# Substitutions in a minibinder against a Pelagibacteraceae cryptochrome/photolyase family protein

The surface covered by this 87-residue minibinder had two main parts: an aromatic patch near the target's C-terminus, and a more polar stretch of loops and helix, rich in charged side chains. Binder helices 1 and 2 lay over the first, and helix 4 ran along the second. The target was a cryptochrome/photolyase family protein from unclassified Pelagibacteraceae, possibly a single domain of it.

Target sequence: MNLIFLYDEFMRVPLGMEGNPVYIFDNTLSEGYELSEKIIENRYFLAKEAGAEIYQGNTYEILQEIHSQNPISKITTKATFRPVYQELFQKLGDAYDVEQLPDYFLLQDNYLHPAKRFFQYWNKIKKNLKY

Starting binder sequence: SKEELMEIILFKAALVIFQKNGGSLGSPSAKDILIDMFEDFLENGGEDDKDAKKAAKKLIKKLKAAKSQQEFRDLADDYIVKASLLN

Backbone model:
Amino acid sequence: MNLIFLYDEFMRVPLGMEGNPVYIFDNTLSEGYELSEKIIENRYFLAKEAGAEIYQGNTYEILQEIHSQNPISKITTKATFRPVYQELFQKLGDAYDVEQLPDYFLLQDNYLHPAKRFFQYWNKIKKNLKY
Amino acid sequence: SKEELMEIILFKAALVIFQKNGGSLGSPSAKDILIDMFEDFLENGGEDDKDAKKAAKKLIKKLKAAKSQQEFRDLADDYIVKASLLN
Repeated sequence: MNLIFLYDEFMRVPLGMEGNPVYIFDNTLSEGYELSEKIIENRYFLAKEAGAEIYQGNTYEILQEIHSQNPISKITTKATFRPVYQELFQKLGDAYDVEQLPDYFLLQDNYLHPAKRFFQYWNKIKKNLKY
Repeated sequence: SKEELMEIILFKAALVIFQKNGGSLGSPSAKDILIDMFEDFLENGGEDDKDAKKAAKKLIKKLKAAKSQQEFRDLADDYIVKASLLN
């Protein structure tokens, strides 16, 4: 099956995309902090609205269990600059076919100069933002 | 509203740079770093960025109003999730 891996930067299945959406509350992916109860409730609500199956636990272990019951042929998710998720997606690529969709709000041009200051980055991307 | 949309987009763009430079929202300095980024934008950004500068002023005000690290992270998470819904 095609699994759609939802997370906080990817809380909606793109229109016309087929697959099984999944959201995992995984404390090992936190950046050294816990989400408030209010944020957890909102995440749960958004994941349910996206039609996701919702899990709590270690992402690797949960995906392994899902795979054992319904083999995963591809994982689709959204690219991010967050190191925790970049590392996760790279490691998942050792076991699964992982596709990372581009973030169309922000240019995902890996060859753009890594601007050190925000106004420099903003000047480069603002022409391509659609709002 | 257009003003809210600009705040979401501007915050997401700043967060991208923050994270590319090794920043983490769990860091005790994250709020102040983001404030500094927006203040630098107000001072050094282009004169034709009036809507973005207005949004930056509102973001600075909201970030400074956060009384704790948890309030800051809740605010940041709200913008992250809102940005994720704009596809």

All structures and binding outcomes here were computed predictions, and none was measured in an experiment. Each mutant was built on and compared with the parent sequence, meaning the best design up to that point. Substitutions were carried forward only where stated.

## 1. R73L+D77E

In binder helix 4, R73 rested against target Y33, while D77 formed a salt bridge with target R43 and sat near the like-charged D8. Against the parent sequence, the R73L+D77E mutant tied on predicted affinity.

L73 still met Y33. The longer E77 added a salt bridge to target R82, a hydrogen bond to Y33 and packing against L35 and I39, but remained near D8. Contacts lost elsewhere, including a hydrogen bond from binder Q70, may have offset these gains.

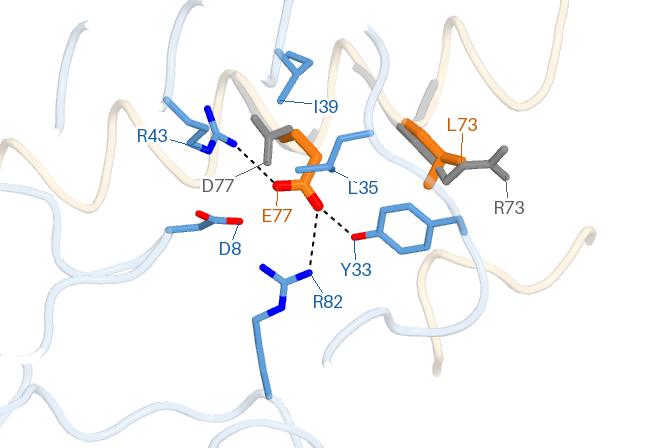
R73L+D77E with target D8, Y33, L35, I39, R43 and R82, showing old side chains in gray, new ones in orange and target residues in blue. In every panel, a dashed line is a polar contact in that particular model; the description keeps to bonds found in a majority of the models.

## 2. K12M

K12, in binder helix 1, formed salt bridges with target E9 and D103 and leaned on L106. K12M was predicted to leave the design a poorer binder than the parent sequence.

Methionine only grazed E9 and L106. It is similar to lysine in length but uncharged, so the loss of pairing with this acidic spot was the likely cause.

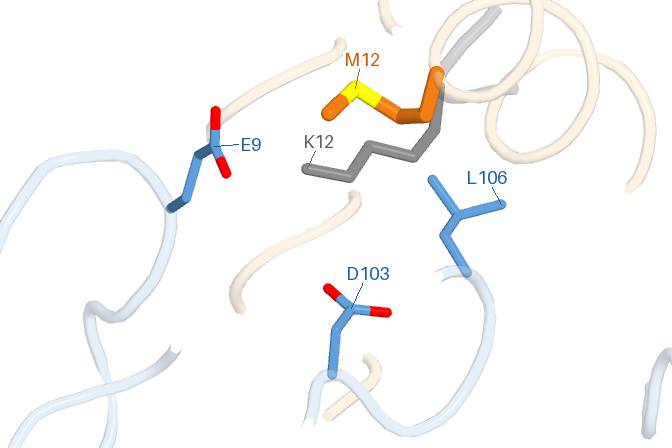
K12M beside target E9, D103 and L106.

## 3. F41Y+V81H

Binder F41, in helix 2, lay against target F118, F119 and W122, and V81, in helix 4, touched target R43. Once F41Y+V81H was made, the modelled interaction was undermined.

Y41 kept its aromatic neighbours and hydrogen-bonded to W122, while H81 met R43 and L46. Placing polar groups against these side chains may have been costly, though the effect could not be assigned to either substitution.

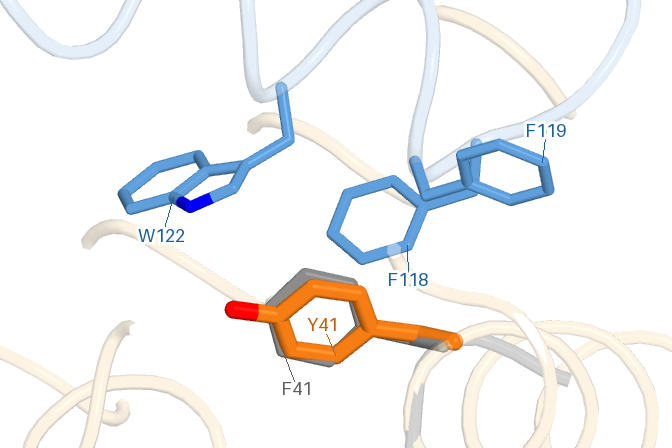
F41Y among target F118, F119 and W122.

## 4. L85W

At the end of binder helix 4, L85 touched target M11 and made a backbone hydrogen bond to R12. The L85W mutant lost to the parent sequence on computed affinity.

W85 kept the hydrogen bond but lay against target R12 and L46 instead of M11. The indole was probably too bulky to sit where leucine had.

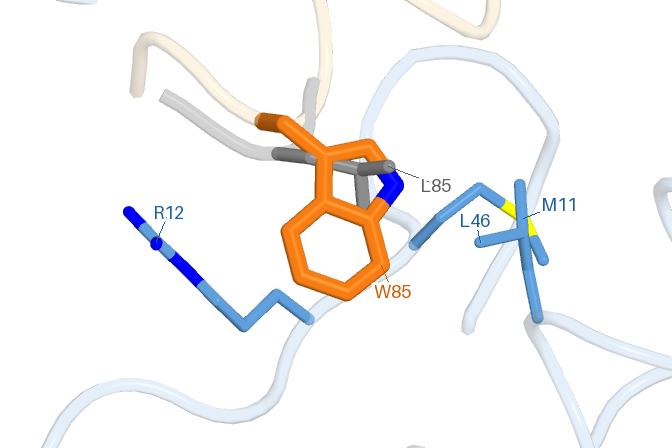
L85W with target M11, R12 and L46.

## 5. I17F+D77E

I17, in binder helix 1, contacted target Y121, and binder D77 paired with target R43 close to D8. I17F+D77E was predicted to make a far better binder, and this mutant became the parent sequence.

F17 spread across target A115, R117, F118 and Y121, while E77 again reached Y33, L35, I39 and R82. D77E had tied when combined with R73L, which hinted that greater reach at position 17 mattered, but neither substitution was made alone.

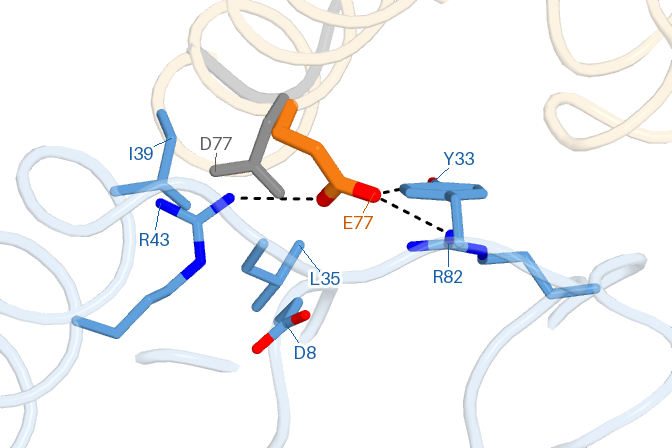
D77E among target D8, Y33, L35, I39, R43 and R82.

## 6. L5I+R73N

Binder L5, early in helix 1, sat against target Y131, and binder R73 against target Y33. With L5I+R73N in place, the predicted interaction remained about as strong as in the parent sequence.

I5 scarcely reached Y131, N73 stayed on Y33, and the backbone of binder L25 and G26 gained hydrogen bonds to target E31. The contact with Y33 apparently did not require a positive charge.

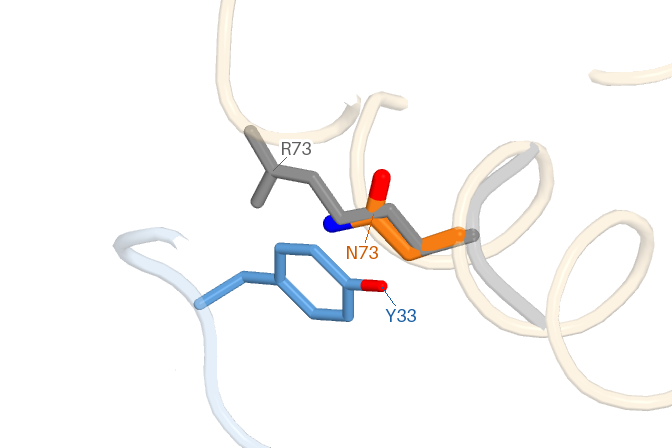
R73N next to target Y33.

## 7. Q19Y

Q19, late in binder helix 1, lay against target F81 and R82. The Q19Y mutant won on predicted affinity and became the parent sequence, retaining I17F+D77E.

Y19 kept those neighbours, extended to target P83 and hydrogen-bonded to E31. Tyrosine probably suited the site because its ring could cover more surface while its hydroxyl met the carboxylate. Nearby, binder L15 gained contact with F81, and binder K12 switched its salt bridge from target E9 to D103.

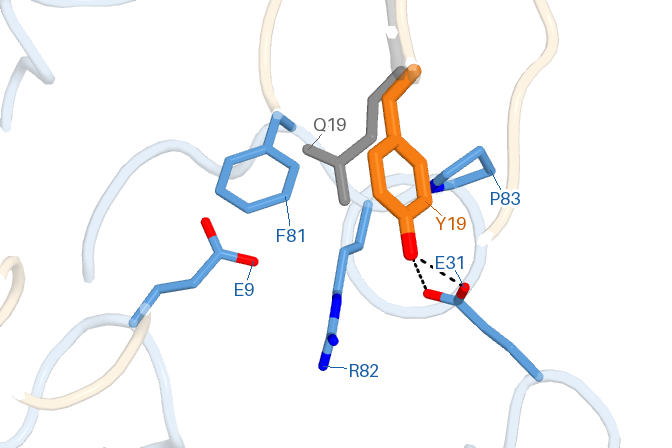
Q19Y with target E9, E31, F81, R82 and P83.

## 8. L15M

L15, in binder helix 1, touched target F81. L15M was predicted to leave binding essentially unchanged.

M15 met the same ring and found no new partner, suggesting that either hydrophobic side chain could supply this contact.

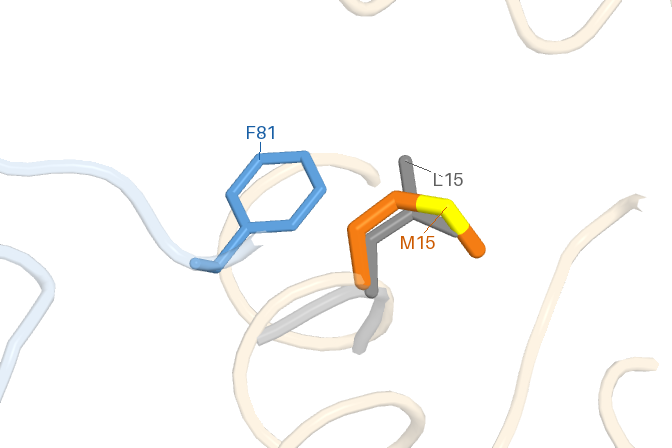
L15M beside target F81.

## 9. I80V

In binder helix 4, I80 contacted target D8, E9 and F81. Once I80V was made, the computed interaction was preserved at about the level of the parent sequence.

The shorter valine retained only E9, so the packing against D8 and F81 seemed to contribute little.

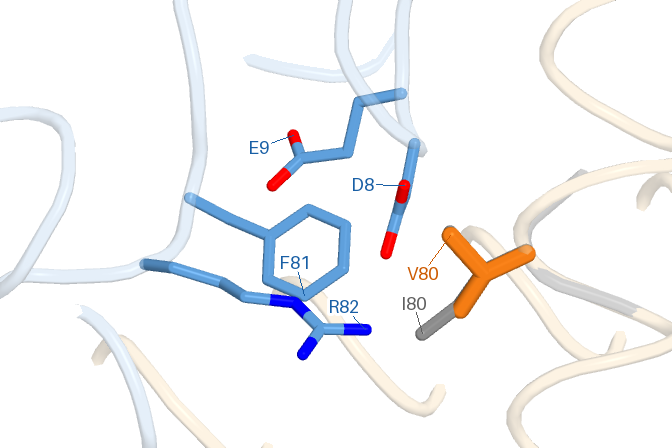
I80V with target D8, E9, F81 and R82.

## 10. A13P+V81D

Binder A13, in the middle of helix 1, nestled among target F105, F118 and W122, while binder V81 touched target R43 and L46. Against the parent sequence, A13P+V81D lost on predicted affinity.

P13 exchanged F118 for target I125, and binder L5 and M6 lost contact with target Y131. D81 gained a salt bridge to R43 and a hydrogen bond to target N42. Proline may have distorted the helix, and aspartate may have been costly to desolvate, but their effects were not separated.

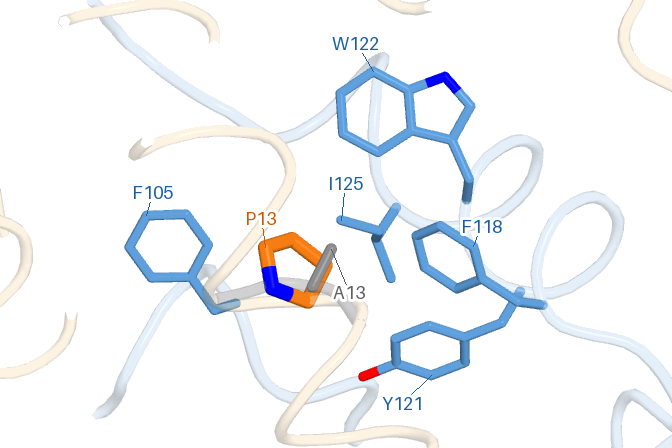
A13P among target F105, F118, Y121, W122 and I125.

## 11. A14F+D48Q

A14, in binder helix 1, touched target F118, and D48, in a binder loop, formed a salt bridge with target K126. A14F+D48Q was expected to bind about as well as the parent sequence.

Q48 only brushed K126. F14 met F118, but binder M37 and F38 no longer did, so the new ring may simply have replaced existing packing.

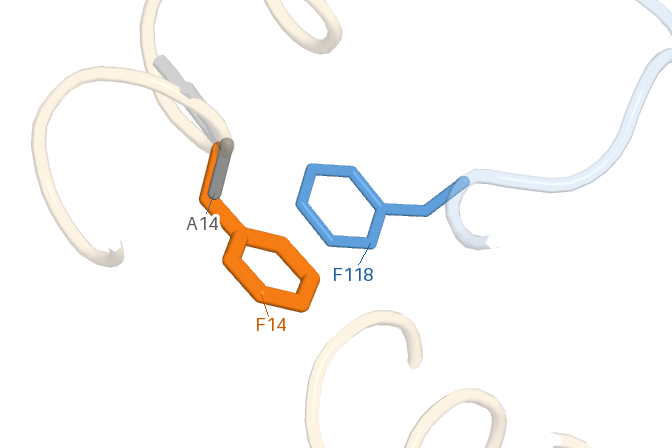
A14F next to target F118.

## 12. D74W

D74, in binder helix 4, hydrogen-bonded to target S36 and rested on I39. After D74W, the modelled interaction held at roughly its previous strength.

W74 covered target L35, S36 and I39 and hydrogen-bonded to the backbone of E34, while binder E77 lost its contact with I39. The result looked like an even exchange.

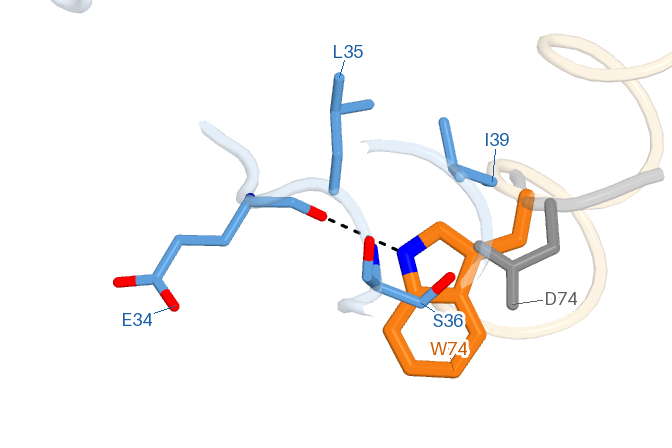
D74W with target E34, L35, S36 and I39.

## 13. F17R

Binder F17 lay across target A115, K116, R117, F118 and Y121. The F17R mutant tied with the parent sequence on computed affinity.

R17 stayed on Y121, formed a salt bridge with target D109 and hydrogen-bonded to the backbone of P114 and K116. These polar contacts plausibly compensated for the lost ring packing.

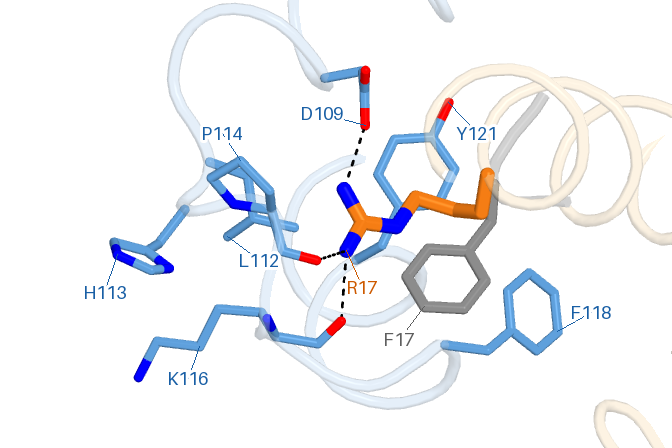
F17R among target D109, P114, K116, F118 and Y121.

## 14. L15M+D78T

Binder L15 rested on target F81, while D78, in helix 4, made only glancing contact with target K38, I39, N42 and R43. L15M+D78T was predicted to leave the binder about as good as before.

M15 again met F81, and T78 just skimmed I39. Position 78 was probably too peripheral for its charge to matter much.

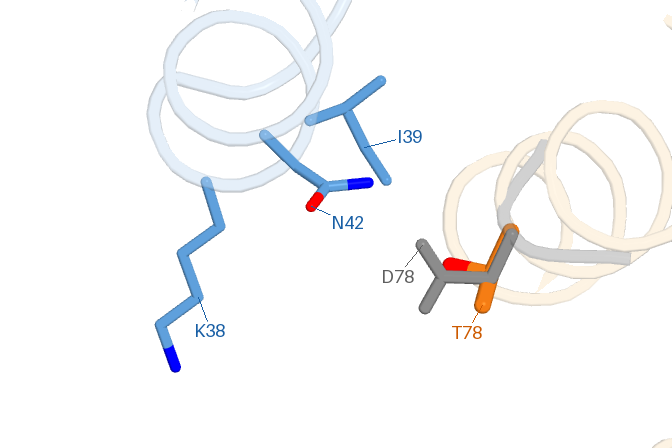
D78T near target K38, I39 and N42.

## 15. M37D+L85E

M37, in binder helix 2, touched target F118. Binder L85 lay against target M11 and R12, with a backbone hydrogen bond to the latter. Once M37D+L85E was made, the predicted interaction was largely preserved.

D37 still touched F118, and E85 kept its contacts with R12 but left M11. This suggested that the earlier result for L85W owed more to bulk than to losing M11.

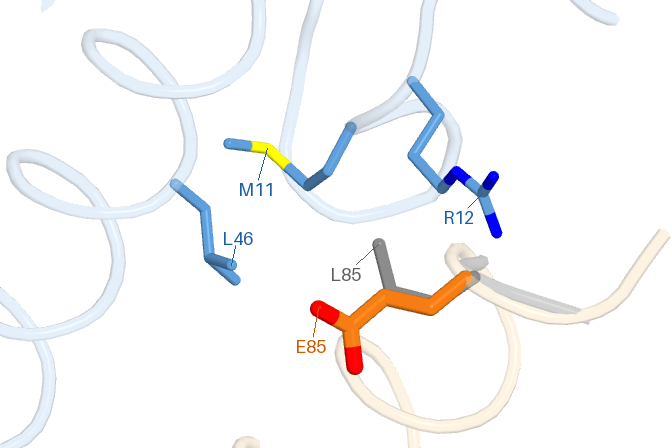
L85E with target M11, R12 and L46.

## 16. F17Y

The ring of binder F17 spanned the target loop from A115 to R117, along with F118 and Y121. The F17Y mutant drew level with the parent sequence on predicted affinity.

Y17 kept R117, F118 and Y121 but gave up A115 and K116. The remaining ring contacts appeared sufficient, and the hydroxyl found no hydrogen-bonding partner on the target.

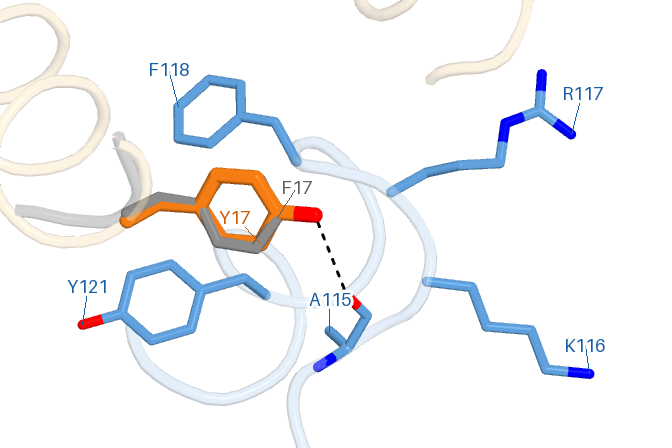
F17Y beside target A115, K116, R117, F118 and Y121.

## 17. K12F+V81Y

Binder K12 paired with target D103, touched F105 and sat near the like-charged K78. Binder V81 contacted target R43 and L46. K12F+V81Y was predicted to give a poorer binder than the parent sequence.

F12 lost the salt bridge and turned to target F81, while Y81 met M11 and L46 but left R43. Binder A13 and V16 also lost contact with F105. The outcome agreed with K12M and with the other mutants at position 81, so either substitution could have contributed.

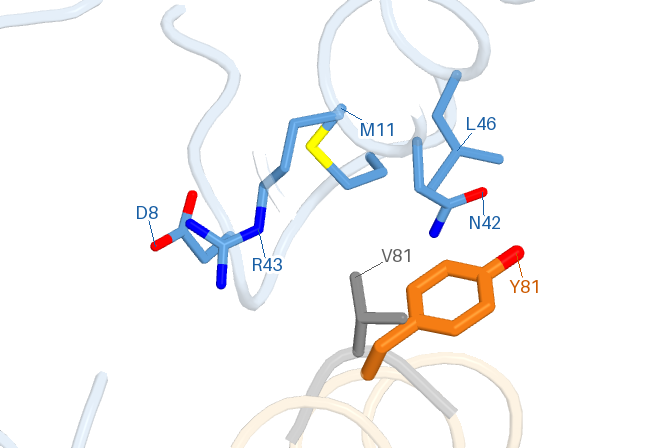
V81Y with target D8, M11, N42, R43 and L46.

## The best design and what the predictions favored

The best design was I17F+Q19Y+D77E. It was predicted to bind far better than the starting sequence, and its interface was modelled with confidence.

Final binder sequence: SKEELMEIILFKAALVFFYKNGGSLGSPSAKDILIDMFEDFLENGGEDDKDAKKAAKKLIKKLKAAKSQQEFRDLAEDYIVKASLLN

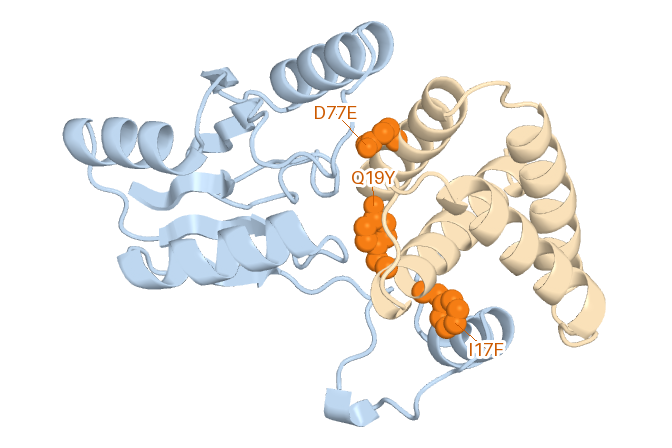
The whole final complex, with the target in pale blue, the binder in pale orange and the side chains of I17F+Q19Y+D77E as orange spheres.

In the models, binder helix 1 carried much of the interface. Its I9, L10, A13 and V16, together with F41 from helix 2, covered the aromatic patch around target F105, F118, Y121 and W122. The predictions favored a far-reaching side chain at binder position 17, where phenylalanine, tyrosine and arginine performed alike. They also favored tyrosine at 19, against target E31 and F81 to P83, and lysine at 12, within reach of target E9 or D103. On helix 4, glutamate at 77 bridged target R43 and R82, although a gain appeared only together with I17F.

The predictions disfavored removing the charge at binder position 12 and placing tryptophan at 85. Proline at 13, tyrosine at 41 and replacements for the small hydrophobic V81 also warranted caution, though each occurred only in a double mutant. The substitutions tried at binder positions 5, 14, 15, 37, 48, 73, 74, 78 and 80, many of them in pairs, made little difference to predicted binding, even where they added contacts.